Mutations in a minibinder against a bacterial muconolactone isomerase domain-containing protein

Target sequence: MQLMIVGEHELGRWKEIREKVSRIFNQPPPGVRILHRYATLNGNLTFAIIEAEREEEVAKLMTELSAMSRYTVYPIYEVGEREQAEVVKEESFDSMHGPI

Starting binder sequence: MNMTPEERESFEEIYKLALKLLKSPHAPGLTESQFRVYIRVAGIQVKNLSPEIIEELIKILMKEFRKAKQ

Computed backbone of the complex, before any changes:
């Protein structure tokens, strides 16, 4: 399953946790693969695109991250794949936002 | 199951957001595992829900998911 992990950080928080978070992503749980990682230049948002085999390992990863900052996960798909061609009219972005 | 008012509020908010996701135009591409992890992470992030309450929330919503995928 493909997921996006979004971190929302209070001012200066990303600088404090960046090394710890990077160590976690450098040793991901079994069956979790880190495809891409980004941070905004001011560090208020971070993004990780992951591929995961099992939800249990994602939950373990997210529990650890959530102790340090505000993290959410979003189900994602690649734009340009033909699986969803017939449903591409108007997207309700609100239905994709996580709780909290 | 007995919940505090705060726990009930969080439970109901996650339930509403998860149902909204199931009603989205992109729900046909949503997998069971993606939906379950969405709910679990939401439950973890609110910090006031016990693992038992999170599991009950998942159980209820997975019934809705399977119904929507028929």

All structures and binding effects described here were computed, and none was measured.

In step 1, with histidine in place of Arg36 and glutamate in place of Ala42, the binder was predicted to grip the target less well. Both positions lay in its second helix. Neither this variant nor the starting design could be placed reliably on the target, so no contact explained the difference. The starting design remained the current lead.

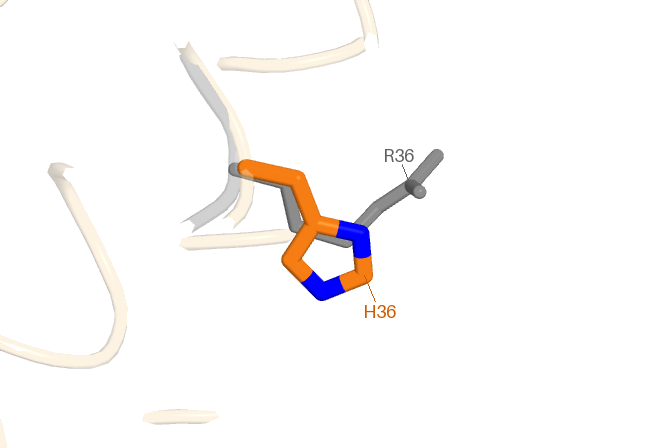
Histidine in place of Arg36, with the old binder laid onto the new pose and no target residue near enough to draw; close-ups show old side chains in gray, new ones in orange and target residues in blue. Each close-up shows one of several predicted models, with close polar atoms joined by dashes; only those that persist from model to model count as bonds in the text.

In step 2, isoleucine in place of Leu17 (first helix) and serine in place of Arg40 (second helix) together seemed to hurt predicted binding. The binding geometry was again uncertain, leaving the cause unknown, and both mutations were dropped.

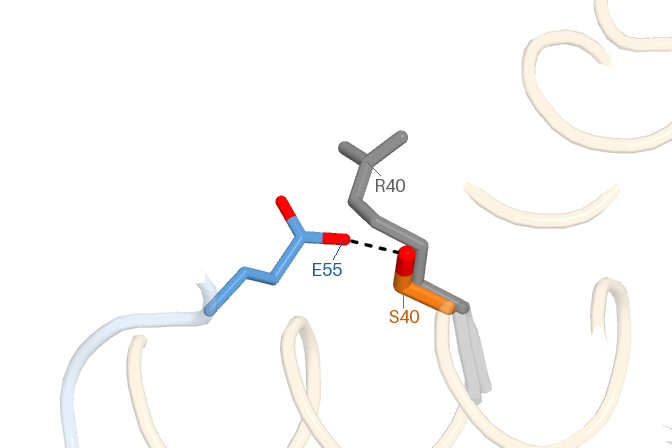
Serine in place of Arg40 near target Glu55, with the old binder laid onto the new pose.

In step 3, when threonine in place of Tyr38 and methionine in place of Lys69 were introduced, predicted binding improved. A defined pose emerged, with Thr38 of the second helix resting against target Pro75 and Ile100, while Met69 in the third helix made no lasting contact. The smaller residue at position 38 may have let the helix settle onto the target, although neither mutation was tried alone. This variant became the current lead.

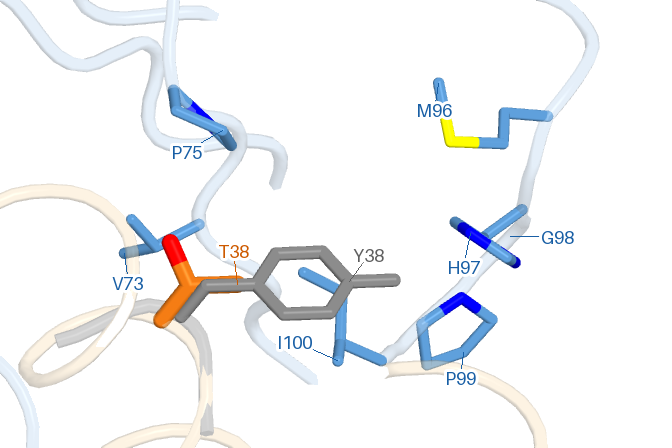
Threonine in place of Tyr38, with target residues including Val73, Pro75 and Ile100.

In step 4, following the introduction of lysine in place of Arg40 and arginine in place of Ile44, computed binding was reduced. In the current lead, Arg40 had grazed target Ala59, and Ile44, one helical turn away, had lightly touched target Ala59, Thr63 and Ser66. The variant had no dependable pose and was discarded. A long, charged side chain may have suited this patch of small, uncharged residues poorly.

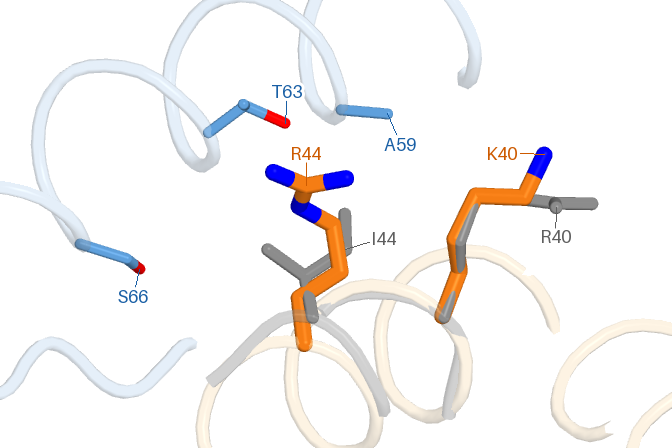
Arginine in place of Ile44 and lysine in place of Arg40, laid onto the earlier pose beside target Ala59, Thr63 and Ser66.

In step 5, with valine in place of Arg36, the binder was expected to hold the target less firmly. Arg36 had lain against target Glu55 and formed a salt bridge with it. Valine had neither the reach nor the charge to do so, which probably explained why the pose became uncertain. Arginine was retained.

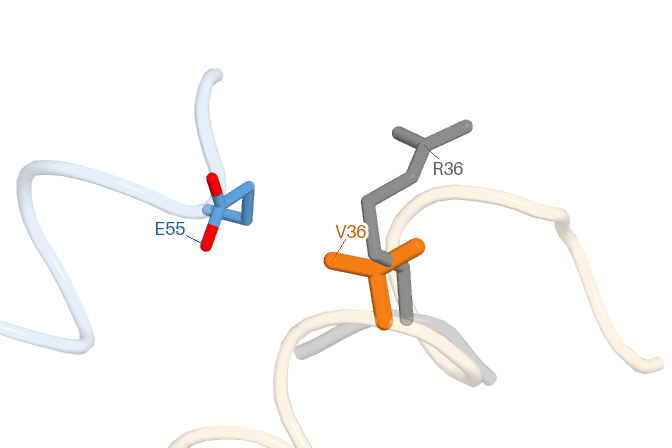
Valine in place of Arg36, with target Glu55.

In step 6, glutamate in place of Lys20 and alanine in place of Leu21 appeared to impair modelled binding. Of these first-helix residues, Lys20 had no persistent partner, whereas Leu21 had packed against target Pro75. The variant, which could not be confidently positioned, was rejected. Losing that nonpolar contact was a plausible cause, though the charge reversal could have contributed.

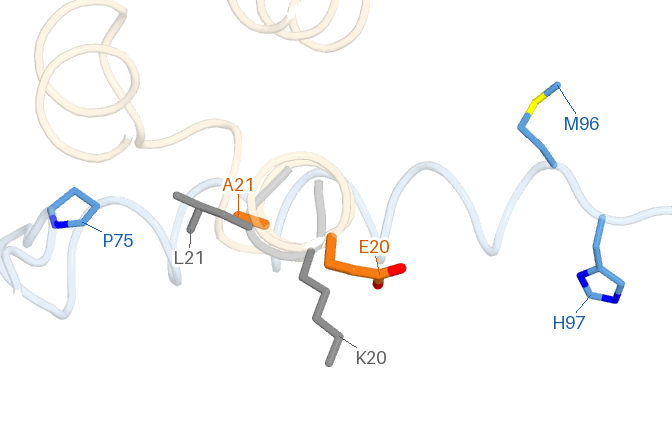
Alanine in place of Leu21 and glutamate in place of Lys20, with target Pro75, Met96 and His97.

In step 7, when asparagine in place of Leu17 and valine in place of Leu30 were introduced, predicted binding was essentially unchanged. Position 17 lost its contact with target Ile100, the loop residue Val30 met target Pro75 as leucine had, and binder Gln34 gained packing against target Leu3. The Ile100 contact thus seemed dispensable or compensated. The current lead was kept.

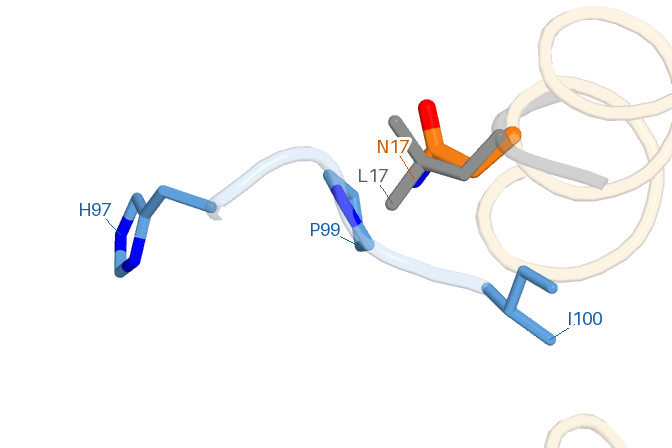
Asparagine in place of Leu17, with target His97, Pro99 and Ile100.

In step 8, following the substitution of tyrosine in place of Gly29, computed binding was enhanced. Glycine, in the loop between the first two helices, had made no steady contact. The new ring packed against target Tyr77, probably extending the interface by burying aromatic surface. The mutation was carried into the current lead.

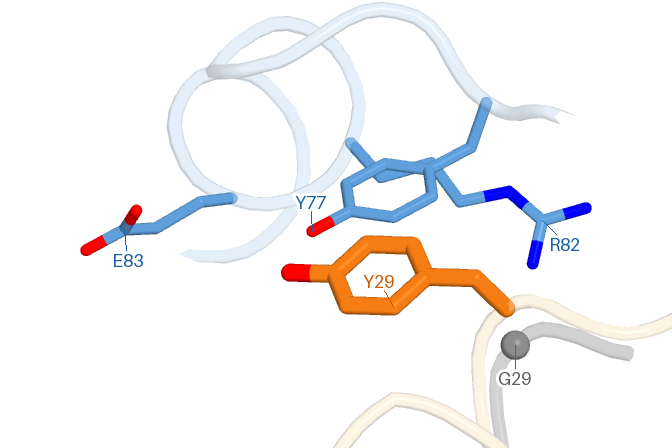
Tyrosine in place of Gly29, with target Tyr77, Arg82 and Glu83.

In step 9, with tyrosine in place of Gln45, the predicted grip was far weaker. Gln45, in the second helix, had packed against target Arg70 and hydrogen-bonded to target Ser66 and the Tyr71 backbone. Tyrosine instead lay against target Met62, Thr63 and Ser66, hydrogen-bonding to Thr63. The binder shifted, and although its Gln34 reached target Leu3, its Leu21 left target Pro75 and its Lys47 lost a hydrogen bond to the target Ser66 backbone. The ring apparently could not replace the slender amide, and Gln45 was kept.

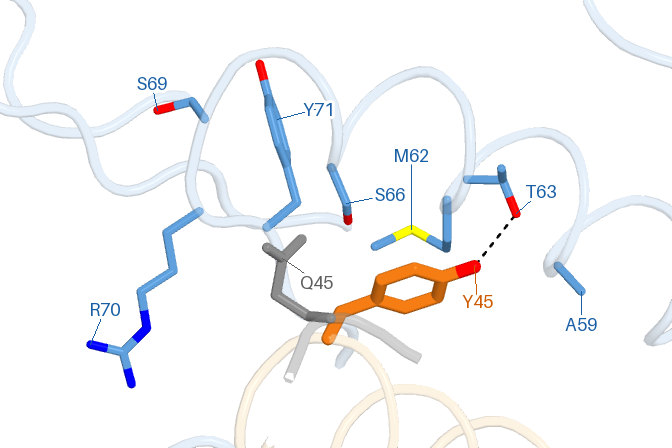
Tyrosine in place of Gln45, with target residues including Met62, Thr63, Ser66, Arg70 and Tyr71.

In step 10, lysine in place of Arg40 and alanine in place of Lys47 seemed detrimental to predicted binding. Lys40 made fuller contact with target Ala59 than arginine had, but Ala47, in the loop after the second helix, lost the hydrogen bond to the target Ser66 backbone. That loss may have mattered, although Lys40, also present in step 4, could not be excluded. Neither mutation was adopted.

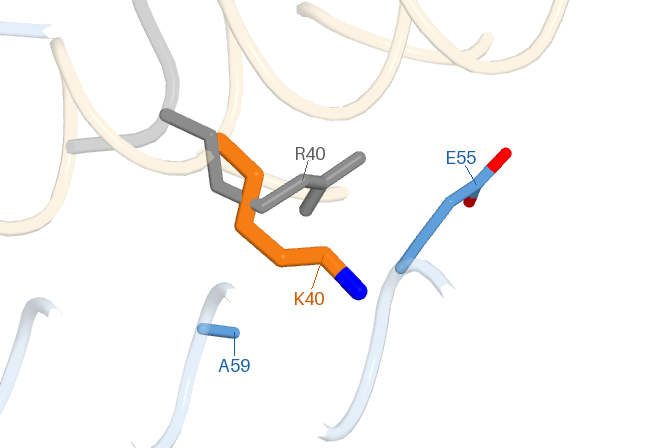
Lysine in place of Arg40, with target Glu55 and Ala59.

In step 11, when alanine in place of Val41 and glutamate in place of the binder's Met62 were introduced, modelled binding improved. Ala41 packed against target Met62 and Val73, as valine had, and position 62 in the third helix stayed clear of the interface. Binder Gln34 now packed against target Leu3, and Ile44 against target Thr63. The smaller side chain may have let the second helix sit closer, but its effect was not isolated. Both mutations entered the current lead.

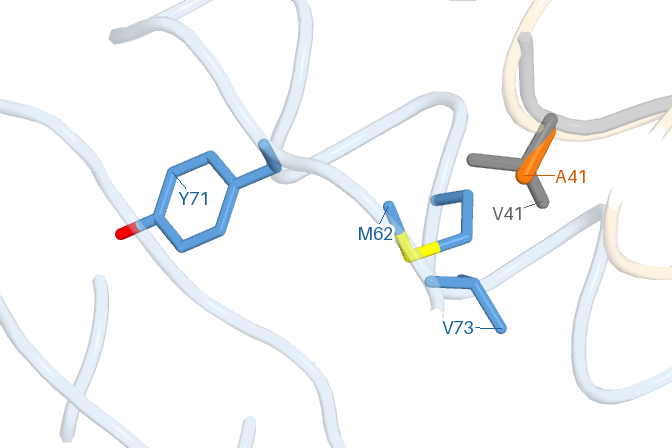
Alanine in place of Val41, with target Met62, Tyr71 and Val73.

In step 12, following the introduction of phenylalanine in place of Tyr29 and aspartate in place of Ile44, computed binding fell sharply. Phe29 still met target Tyr77 and also reached target Glu83, while binder His26 gained a hydrogen bond to Tyr77. Asp44, however, lost isoleucine's contacts with target Ala59 and Thr63. Binder Val37, Ala41 and Gln45 also parted from target Leu3, Met62 and Arg70, respectively. The short, charged aspartate was the likelier cause, and the pair was discarded.

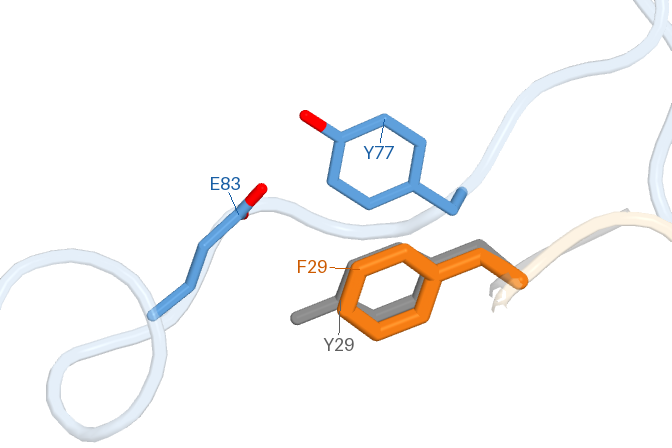
Phenylalanine in place of Tyr29 beside target Tyr77 and Glu83, with the old binder laid onto the new pose.

In step 13, with asparagine in place of Leu21 and proline in place of His26, the binder was predicted to grip far less well. Asn21 gave up target Pro75 and only brushed target Ile100, while Pro26 lost histidine's packing against target Tyr77. The pose moved: binder Arg40 gained a salt bridge with target Glu55, but Gln34 and Thr38 lost target Leu3 and Pro75, respectively. Losing two supports on one target stretch probably unseated the binder, and the current lead stood.

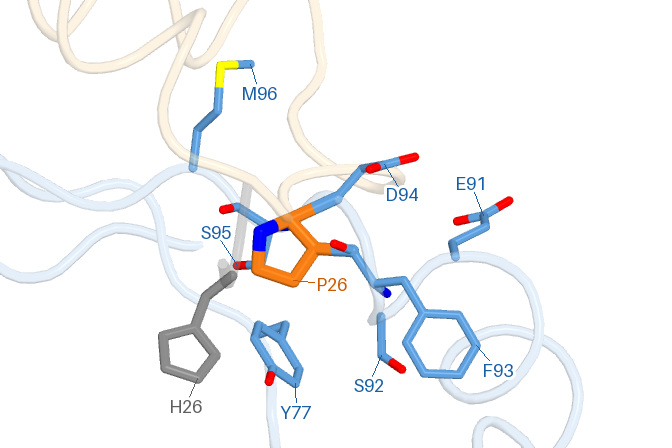
Proline in place of His26, with target Tyr77 and the stretch from Glu91 to Met96.

In step 14, leucine in place of Val37 appeared to hurt predicted binding severely. Leucine kept valine's contacts with target Leu3, Glu55 and Val58 and added Met1 and Ala59, and binder His26 gained a hydrogen bond to target Tyr77. However, binder Ser33 lost its packing and hydrogen bond with target Glu55, and Gln34 lost target Leu3. The extra bulk probably pushed these helical neighbours away from their partners. Valine was retained.

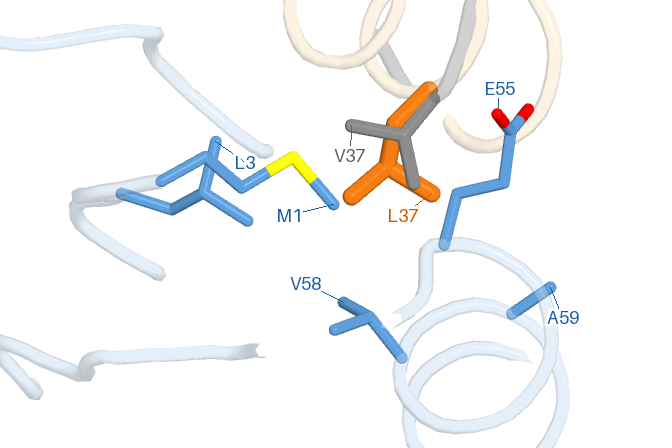
Leucine in place of Val37, with target Met1, Leu3, Glu55, Val58 and Ala59.

In step 15, when isoleucine in place of Gln34 and glutamine in place of Ile44 were introduced, computed binding was greatly weakened. Gln34 had packed against target Met1, Leu3 and Pro75 and hydrogen-bonded to the backbone of target Gln2 and Ile76, bonds that an isoleucine side chain cannot form. Ile44 had covered target Ala59 and Thr63. Either change could have explained the loss of a reliable pose, and both were rejected.

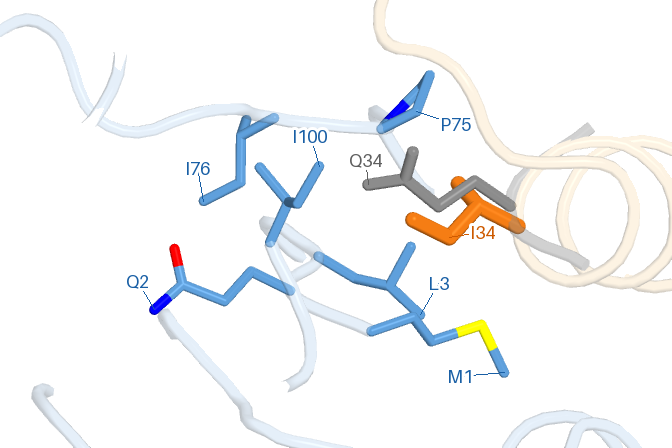
Isoleucine in place of Gln34, laid onto the earlier pose among target residues including Met1, Gln2, Leu3, Pro75 and Ile76.

In step 16, following the substitution of glutamate in place of Pro28, predicted binding was about the same. Neither side chain at this loop position engaged the target steadily, which probably explained the tolerance. The current lead was unchanged.

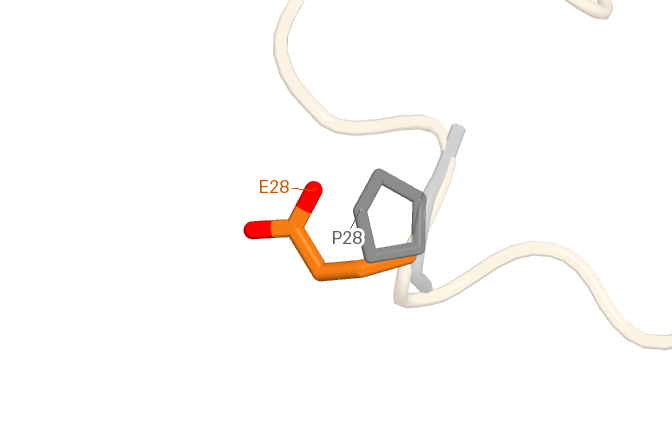
Glutamate in place of Pro28, with the old binder laid onto the new pose and no target residue near enough to draw.

In step 17, with arginine in place of Ser33 and threonine in place of Gln45, the expected grip was weaker. Arg33 kept serine's contact with target Met1 but exchanged its packing and hydrogen bond with target Glu55 for a bond to the target Glu53 backbone. Thr45 preserved both of glutamine's hydrogen bonds but no longer reached target Arg70. A new salt bridge from binder Arg40 to target Glu55, and packing of binder Lys47 against target Ser66, apparently did not compensate. Neither mutation was kept.

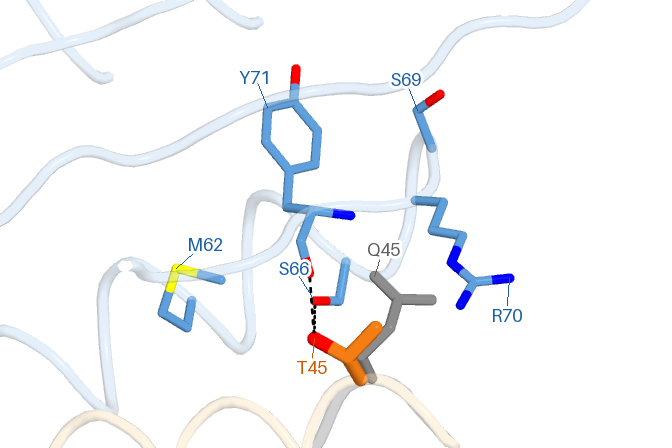
Threonine in place of Gln45, with target Met62, Ser66, Ser69, Arg70 and Tyr71.

The best design overall was that of step 11, carrying Tyr29, Thr38, Ala41, Glu62 and Met69. It had a confidently modelled interface and was predicted to bind far better than the starting design.

Final binder sequence: MNMTPEERESFEEIYKLALKLLKSPHAPYLTESQFRVTIRAAGIQVKNLSPEIIEELIKILEKEFRKAMQ

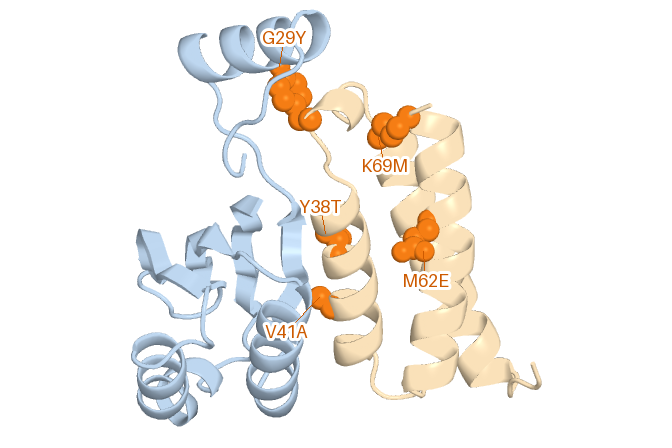
The final complex, with the target in pale blue, the binder in pale orange and side chains that differ from the start as orange spheres.

Taken together, the predictions favored a binder whose second helix carried most of the interface, with compact side chains at its centre: Val37 against target Leu3, Glu55 and Val58, Thr38 against target Pro75, and Ala41 against target Met62 and Val73. Polar residues flanked these, with Ser33 and the positively charged Arg36 engaging target Glu55, Gln34 bonding to the backbone of target Gln2 and Ile76, and Gln45 and Lys47 securing the target region from Ser66 to Tyr71. Nonpolar side chains were favored at binder position 44, over target Ala59 and Thr63, and at position 21, which joined Leu30 on target Pro75. The rings of binder His26 and Tyr29 suited target Tyr77.

The predictions disfavored extra bulk at binder position 37, an aromatic ring at 45 and removal of the Arg36 salt bridge. Polar or charged residues at 44, small or polar ones at 21 and loss of Gln34 were also disfavored, though these were seen only in paired mutations. New contacts were of little predicted value when they displaced those already holding the helix in place.